# Reviewing a minibinder against YceD

The target is YceD, the large ribosomal RNA subunit accumulation protein of Gammaproteobacteria, or possibly one domain of it. The binding site combines a short helix and its following loop, a nearby strand and a stretch near the C-terminus, mixing hydrophobic side chains with acidic ones.

Target sequence: MLNDSLPKYFDPRKYAHHESAIEGYLPLNQLKELCAVLASDEGDAFIHLDFRVDEDRRYIATGSLKTVVQVVCQRCMDSVSQELAVDLSLAFVYDEEHAKNIPSDYDPVVMTDGEVILADMVEQEIILALPIVAYHEESGCNPTAVKYASSTDDAPDDEQKPNPFSILANFKPSKS

Starting binder, 64 residues in three helices: NPALLLLKFAAVMRRGGGRRRAERVVEEFLERMPEADPELREEFRPMIEELREFRRERRAERAQ

All structures and outcomes here are computed, not measured. Each variant makes several swaps in the binder and is compared with the parent sequence, the best design up to that point, so explanations for individual swaps are inferences.

## Lysine 8 to arginine, glycine 18 to tyrosine, arginine 21 to lysine, glutamate 57 to arginine

Binder Lys8 hydrogen-bonds to the backbone of target Ile127, Leu128 and Leu130, and Gly18 grazes target Phe171. Arg21 and Glu57 form salt bridges with target Asp107 and Lys172, respectively. The predicted effect on affinity is detrimental. No reliable pose emerges, so contacts cannot identify the cause, though arginine's broad tip may fit poorly where lysine's compact amine meets the backbone.

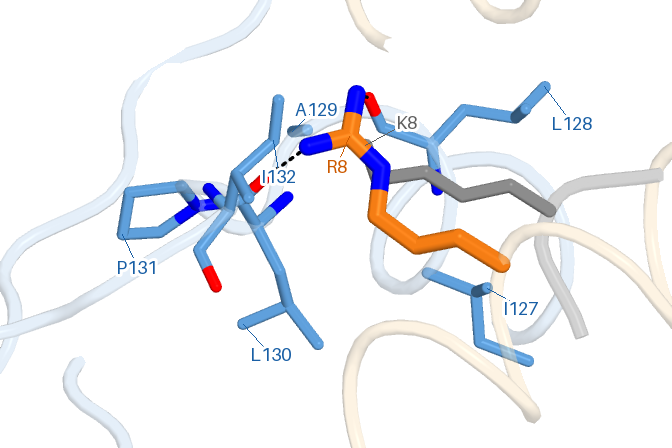
Lysine 8 to arginine beside target Ile127, Leu128 and Leu130, with the old side chain gray, the new one orange and the target blue. Throughout, dashed lines are the polar contacts of just the one model drawn; the text follows the consensus of the predictions, so the two can differ.

## Phenylalanine 29 to leucine, arginine 32 to aspartate, alanine 36 to serine, glutamate 57 to glutamine

Phe29 rests on target Ile132, Arg32 bonds to target Val133's backbone, Ala36 brushes target Tyr135, and Glu57 pairs with target Lys172. The modelled effect on binding is roughly neutral. In a shifted pose, Leu29 and Asp32 both touch target Ile132, while Ser36 and Gln57 make no lasting contact. The lost polar links seem dispensable here, perhaps offset by new packing from binder Leu4, Leu5 and Val25.

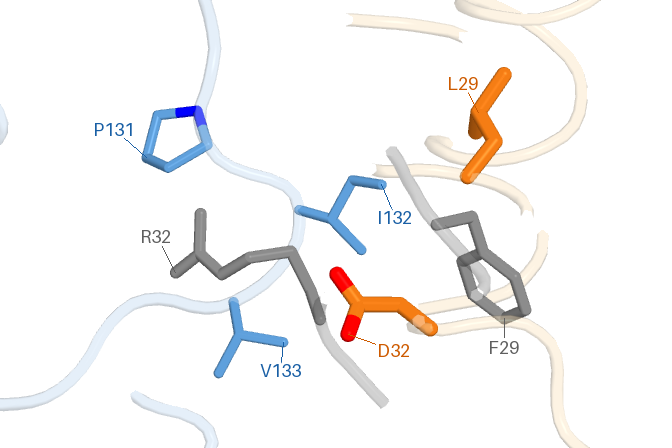
Arginine 32 to aspartate and phenylalanine 29 to leucine near target Ile132 and Val133.

## Alanine 3 to serine, leucine 7 to alanine, phenylalanine 9 to leucine, phenylalanine 29 to glutamate

Ala3 skims target Val37, and Leu7 lies against target Glu33, Val37 and Ile127. Phe9 covers target Ile167, Leu168 and Phe171, and Phe29 meets target Ile132. These swaps push predicted binding downward, leaving the pose uncertain. They plausibly remove too much hydrophobic surface at once.

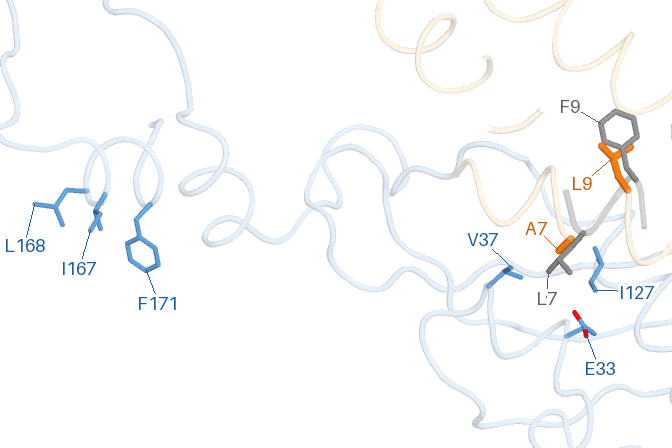
Leucine 7 to alanine and phenylalanine 9 to leucine with target Val37, Ile127, Ile167 and Phe171.

## Proline 2 to tyrosine, leucine 7 to arginine, lysine 8 to arginine

Pro2 has no steady partner, while Leu7 and Lys8 both engage target Ile127. Given these swaps, the variant is expected to fall short of the parent sequence. Its placement is unresolved. Arg7 would bring charge against target Val37 and Ile127, and Arg8 may again disturb the backbone bonds.

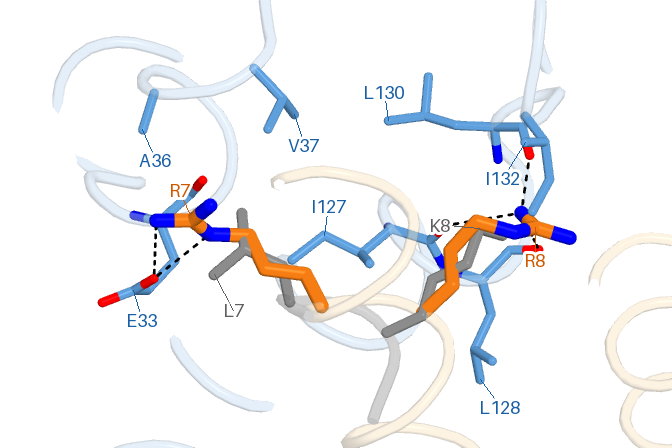
Lysine 8 and leucine 7, each to arginine, near target Val37, Ile127 and Leu130.

## Proline 2 to tyrosine, arginine 21 to leucine, methionine 47 to alanine

Pro2 is unengaged, Arg21 pairs with target Asp107, and Met47 touches target Phe165. In the modelled complex, this variant binds far more favorably and becomes the parent sequence. Tyr2 reaches target Pro164 and Phe165, Ala47 still meets Phe165, and Leu21 lies against Asp107 without a salt bridge. Binder Asp37 gains one with target Arg75. The added aromatic packing may help, although the preceding variant also carries Tyr2, so it is no guarantee.

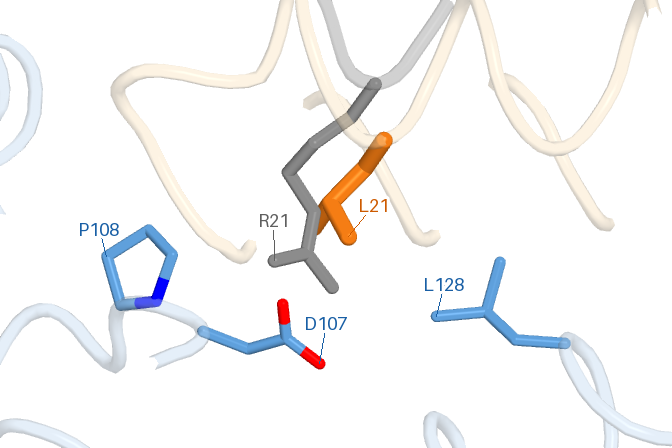
Arginine 21 to leucine beside target Asp107, Pro108 and Leu128.

## Leucine 5 to tryptophan, arginine 32 to leucine, phenylalanine 54 to tryptophan

Leu5 contacts target Phe165, Arg32 bonds to target Val133, and Phe54 lies on target Phe171 and Lys172. The expected effect on affinity is strongly detrimental. The binder moves, putting Trp5 and Leu32 on target Ile132 and Trp54 on target Pro173, while Lys8 loses its packing on target Leu128. The larger rings may force a poorer seating.

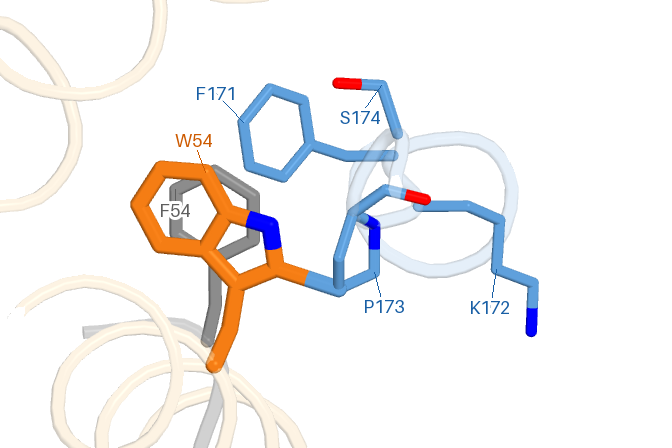
Phenylalanine 54 to tryptophan near target Phe171, Lys172 and Pro173.

## Lysine 8 to arginine, leucine 40 to phenylalanine, phenylalanine 54 to arginine

Lys8 holds the target backbone, Leu40 touches target Gln74 and Val133, and Phe54 meets target Phe171 and Lys172. The computed effect on binding is very unfavorable, with no dependable pose. Besides the recurring Arg8, a possible cause is Arg54, which replaces an aromatic contact with positive charge beside a target lysine.

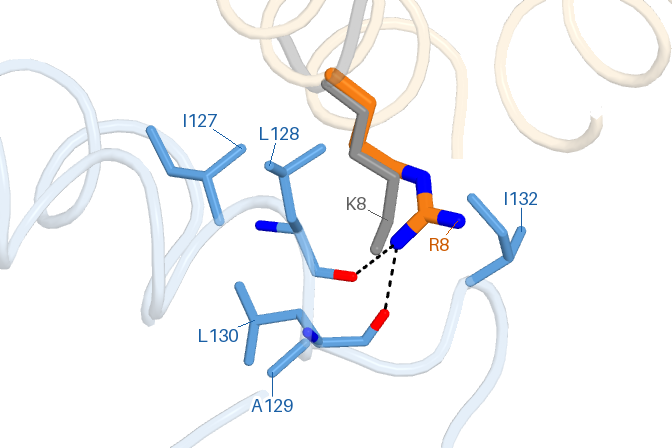
Lysine 8 to arginine among target Ile127, Leu128, Leu130 and Ile132.

## Leucine 6 to asparagine, glycine 16 to phenylalanine, valine 25 to serine

Leu6 sits on target Pro164 and Phe165. Gly16 lies close to target Glu96, Ala99, Pro108 and Val110, and Val25 grazes target Leu128. Together, the swaps drive predicted binding sharply down, and no clear arrangement emerges. Two hydrophobic side chains turn polar, and a ring may not fit in the glycine's place.

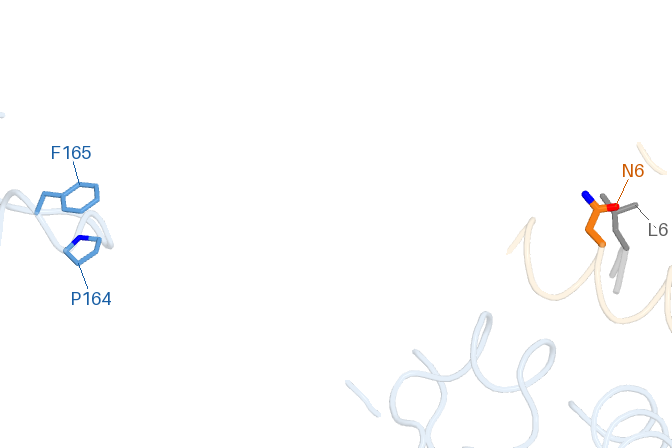
Leucine 6 to asparagine beside target Pro164 and Phe165.

## Alanine 11 to isoleucine, glutamate 39 to aspartate, leucine 51 to methionine

Ala11 nestles against target Gln124 and Leu128, Glu39 has no regular contact, and Leu51 touches target Leu168. This variant is expected to fall far below the parent sequence. Ile11 additionally reaches target Ile127, but the pose shifts and Lys8 loses its bond to that residue. Phe9 leaves target Ile167 and Leu168, and neither Asp39 nor Met51 engages. Extra bulk at position 11 may wedge the helices apart.

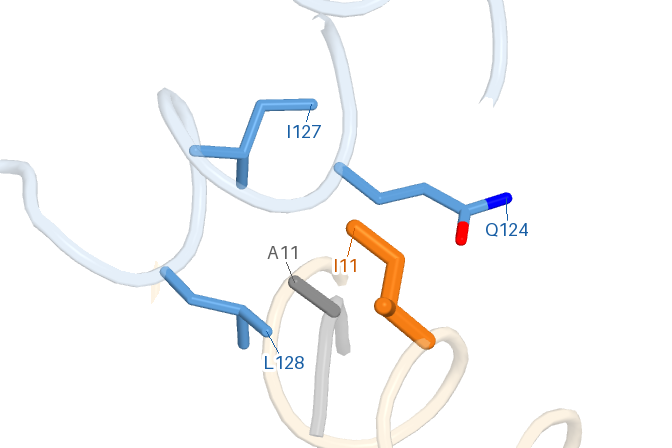
Alanine 11 to isoleucine against target Gln124, Ile127 and Leu128.

## Leucine 4 to lysine, leucine 21 to methionine, alanine 36 to leucine

Leu4 rests on target Leu130, Leu21 meets target Asp107, and Ala36 brushes target Tyr135. Modelled with the target, the variant binds much less favorably. Without a trustworthy pose the cause is open, though Lys4 would put charge on a hydrophobic patch.

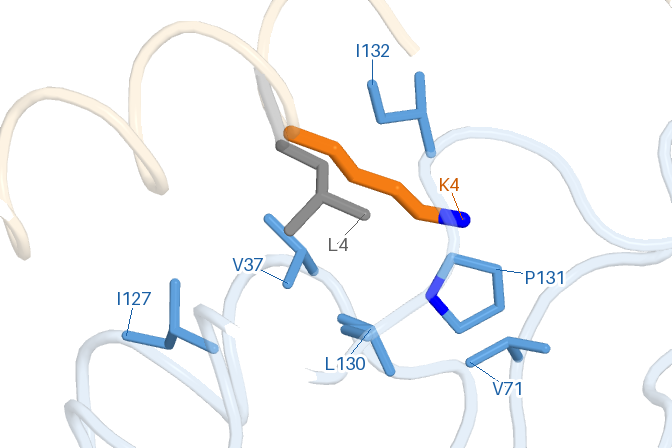
Leucine 4 to lysine near target Val37, Leu130 and Ile132.

## Leucine 7 to phenylalanine, arginine 24 to aspartate, glutamate 35 to tyrosine

Leu7 fits against target Glu33, Val37 and Ile127, Arg24 pairs with target Asp107, and Glu35 skims target Tyr135. The predicted effect on affinity is a large loss, and the pose is unsettled. Asp24 would face a like charge, and Phe7 may be the wrong shape for its niche.

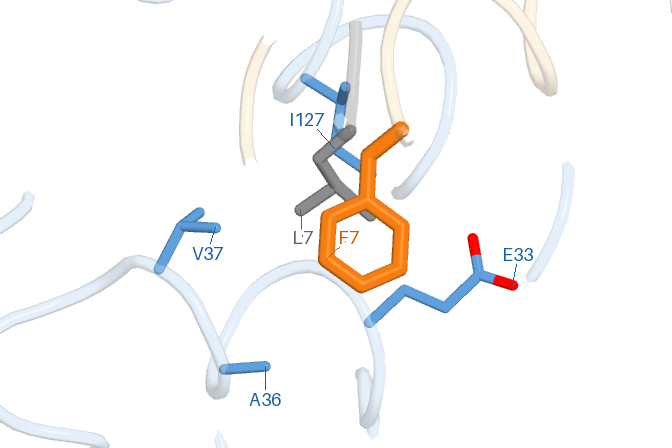
Leucine 7 to phenylalanine beside target Glu33, Val37 and Ile127.

## Leucine 5 to methionine, phenylalanine 29 to aspartate, glutamate 35 to asparagine, leucine 40 to phenylalanine

Leu5 touches target Phe165, and Phe29 covers target Ile132. Glu35 is near target Tyr135, and Leu40 meets target Gln74 and Val133. The effect on modelled binding is severely detrimental, with no credible placement. Position 29 tolerates leucine earlier, but both acidic replacements accompany losses, suggesting that target Ile132 prefers a nonpolar partner there.

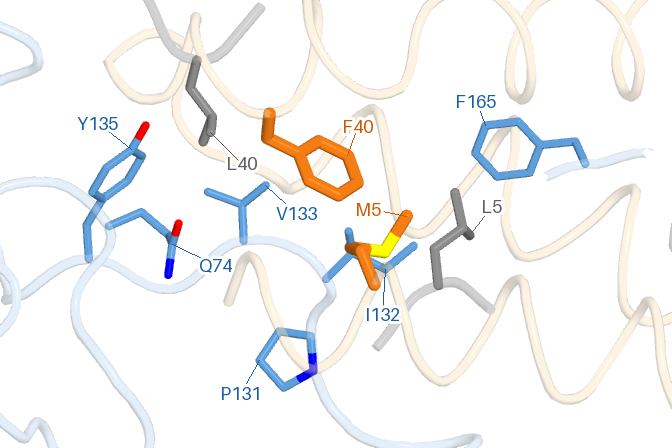
Leucine 40 to phenylalanine and leucine 5 to methionine with target Gln74, Val133 and Phe165.

## Glycine 18 to serine, alanine 22 to methionine, leucine 40 to isoleucine, glutamate 43 to arginine

Gly18 grazes target Phe171, and Ala22 rests on it. Leu40 touches target Gln74 and Val133, while Glu43 is unengaged. These swaps push predicted binding upward, and the variant becomes the parent sequence. Ser18 meets target Pro108, and Met22 spans target Leu168 and Phe171. Ile40 keeps target Val133, while Arg43 hydrogen-bonds to target Gln74. The longer methionine probably fills hydrophobic space as arginine supplies a polar partner, though their contributions cannot be separated.

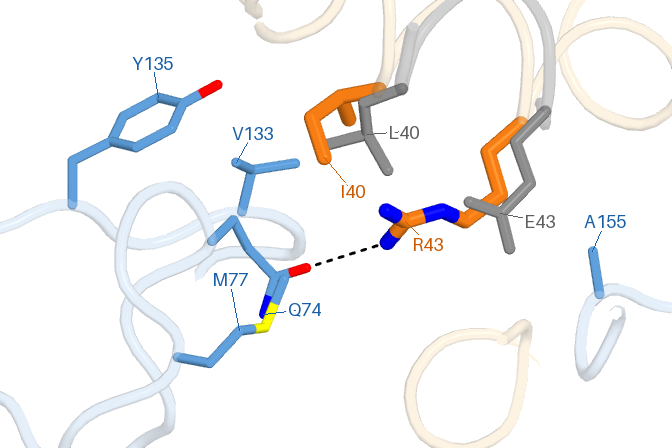
Leucine 40 to isoleucine and glutamate 43 to arginine near target Gln74 and Val133.

## Methionine 13 to phenylalanine, glycine 16 to leucine, arginine 24 to tryptophan

Met13 lies on target Ile167 and Phe171, Gly16 approaches target Glu96, Ala99 and Val110, and Arg24 pairs with target Asp107. The variant is expected to bind far more weakly than the parent sequence, and its pose is indeterminate. Trp24 cannot form the salt bridge, and Leu16, like phenylalanine before it, may crowd a tight turn.

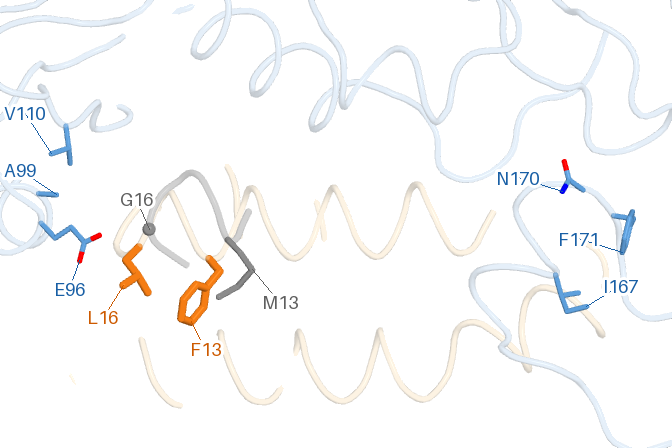
Methionine 13 to phenylalanine and glycine 16 to leucine near target Glu96, Val110, Ile167 and Phe171.

## Arginine 20 to asparagine, isoleucine 40 to glutamine, proline 46 to methionine

Arg20 bonds to the backbone of target Ser104 and Tyr106 and pairs with target Asp107. Ile40 covers target Val133, and Pro46 brushes target Phe165. In the computed complex, binding is much less favorable. The pose shifts, Asn20 keeps only a touch on target Ser104, and Gln40 and Met46 have no steady partners. Asparagine likely lacks the reach and charge to hold this loop.

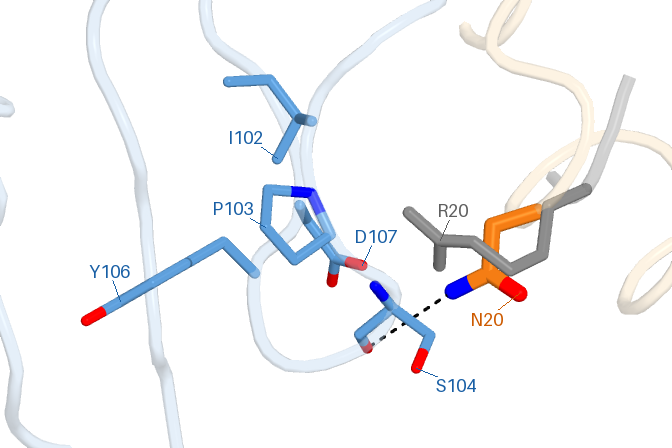
Arginine 20 to asparagine beside target Ser104, Tyr106 and Asp107.

## Leucine 5 to tyrosine, arginine 15 to methionine, arginine 32 to asparagine

Leu5 now touches target Ile132, and Arg32 bonds to target Val133. Arg15 hydrogen-bonds to target Gln124 and the backbone of Pro108 and Met121, and forms a salt bridge with Glu125. The expected effect on affinity is heavily detrimental. In an altered pose, Tyr5 and Asn32 still touch their partners, and Met15 lies against target Asp107, Pro108, Gln124 and Leu128. Methionine cannot reproduce arginine's polar network, the likeliest source of the loss.

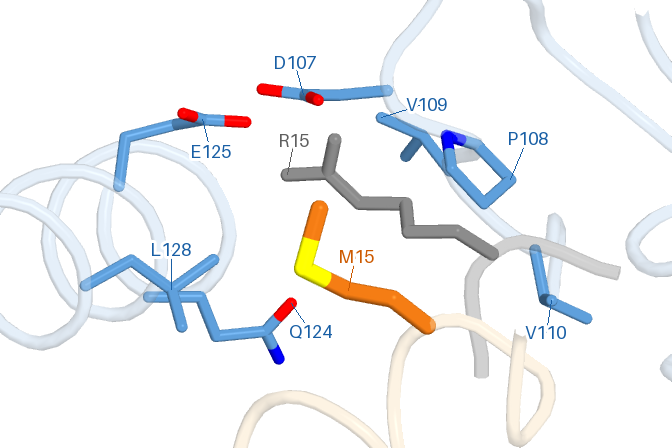
Arginine 15 to methionine among target Pro108, Gln124 and Glu125.

## Phenylalanine 9 to leucine, arginine 24 to glutamate, glutamate 61 to alanine, glutamine 64 to leucine

Phe9 packs against target Phe165 and Ile167, Arg24 pairs with target Asp107, Glu61 touches target Pro173, and Gln64 is free. The predicted effect on binding is strongly unfavorable. Leu9 and Ala61 only graze their old partners, and Glu24 and Leu64 make no lasting contact. Thinner packing and the lost salt bridge could both contribute.

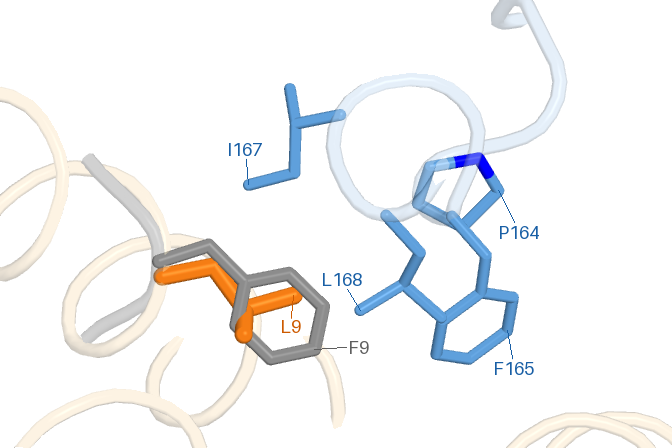
Phenylalanine 9 to leucine near target Phe165, Ile167 and Leu168.

## Leucine 7 to alanine, methionine 13 to phenylalanine, isoleucine 40 to lysine, phenylalanine 54 to tyrosine

Leu7 contacts target Glu33, Val37 and Ile127, and Ile40 meets target Val133. Met13 and Phe54 share target Phe171, also touching Ile167 and Leu168, respectively. The swaps send computed binding steeply downward. Tyr54 keeps its contacts, but Ala7 and Phe13 make only glancing ones, and Lys40 moves to target Asp153. Three hydrophobic contacts loosen together, which probably explains the drop.

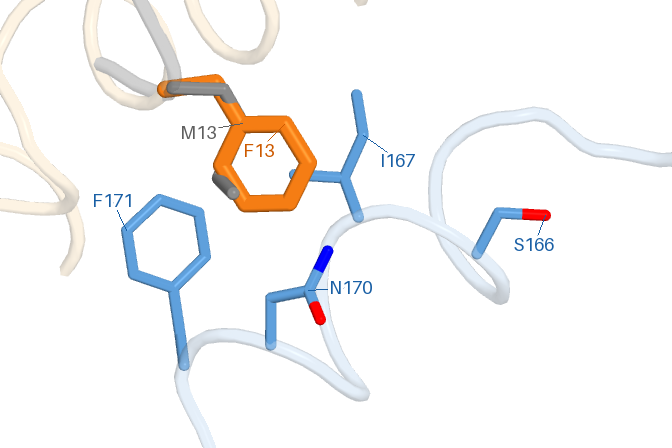
Methionine 13 to phenylalanine beside target Ile167, Asn170 and Phe171.

## Lysine 8 to arginine, arginine 19 to glycine, arginine 20 to proline, proline 46 to glycine

Lys8 and Arg20 both bond to the target backbone, Arg19 lies on target Phe171, and Pro46 skims target Phe165. This variant is expected to fall far short of the parent sequence, with no convincing pose. Gly19 and Pro20 cannot supply the arginines' contacts and may distort the second helix. Arg8 accompanies an unresolved pose whenever it appears, though it is never tested alone.

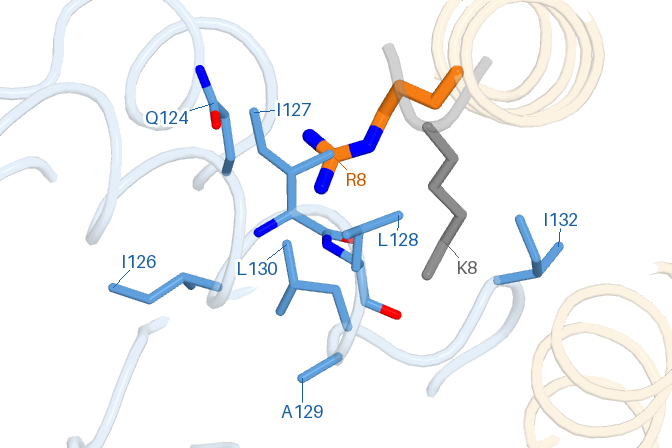
Lysine 8 to arginine near target Ile127, Leu128 and Leu130.

## The resulting design and what YceD favors

The best design carries proline 2 to tyrosine, arginine 21 to leucine and methionine 47 to alanine, followed by glycine 18 to serine, alanine 22 to methionine, leucine 40 to isoleucine and glutamate 43 to arginine. It is predicted to bind far better than the starting binder, with a confidently modelled interface.

Final sequence: NYALLLLKFAAVMRRGGSRRLMERVVEEFLERMPEADPEIRERFRPAIEELREFRRERRAERAQ

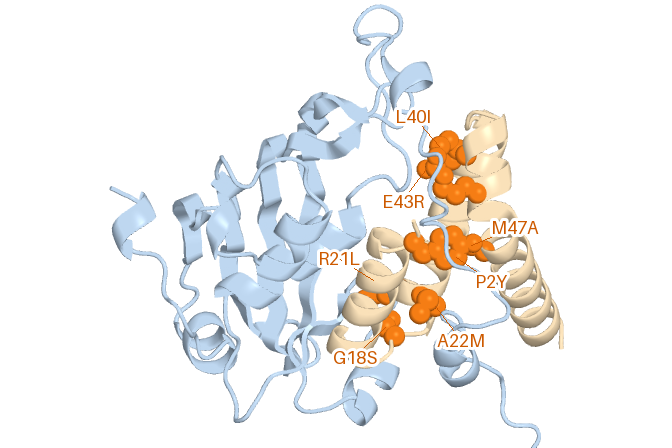
The whole final complex, with the target pale blue, the binder pale orange and side chains that differ from the start as orange spheres.

The predictions favor three polar anchors on the binder: Lys8 on the backbone of target Ile127, Leu128 and Leu130; Arg15 at target Gln124 and Glu125; and Arg20, supported by Arg24, at target Asp107.

Around these, they favor closely fitted hydrophobic side chains. Binder Leu4 and Leu7 cover target Leu130, Val37 and Ile127, while phenylalanine or leucine at 29 meets target Ile132 and Ile40 meets target Val133. Binder Tyr2, Phe9, Met13, Met22 and Phe54 cover the target's C-terminal patch from Phe165 to Phe171. The binder's polar links at 32 and 57 appear more negotiable.

Although no swap is isolated, the predictions argue against arginine at binder position 8, added bulk at 11 or 16, acids at 24 or 29, smaller side chains at 7 or 9, and charge at 4, 7, 40 or 54.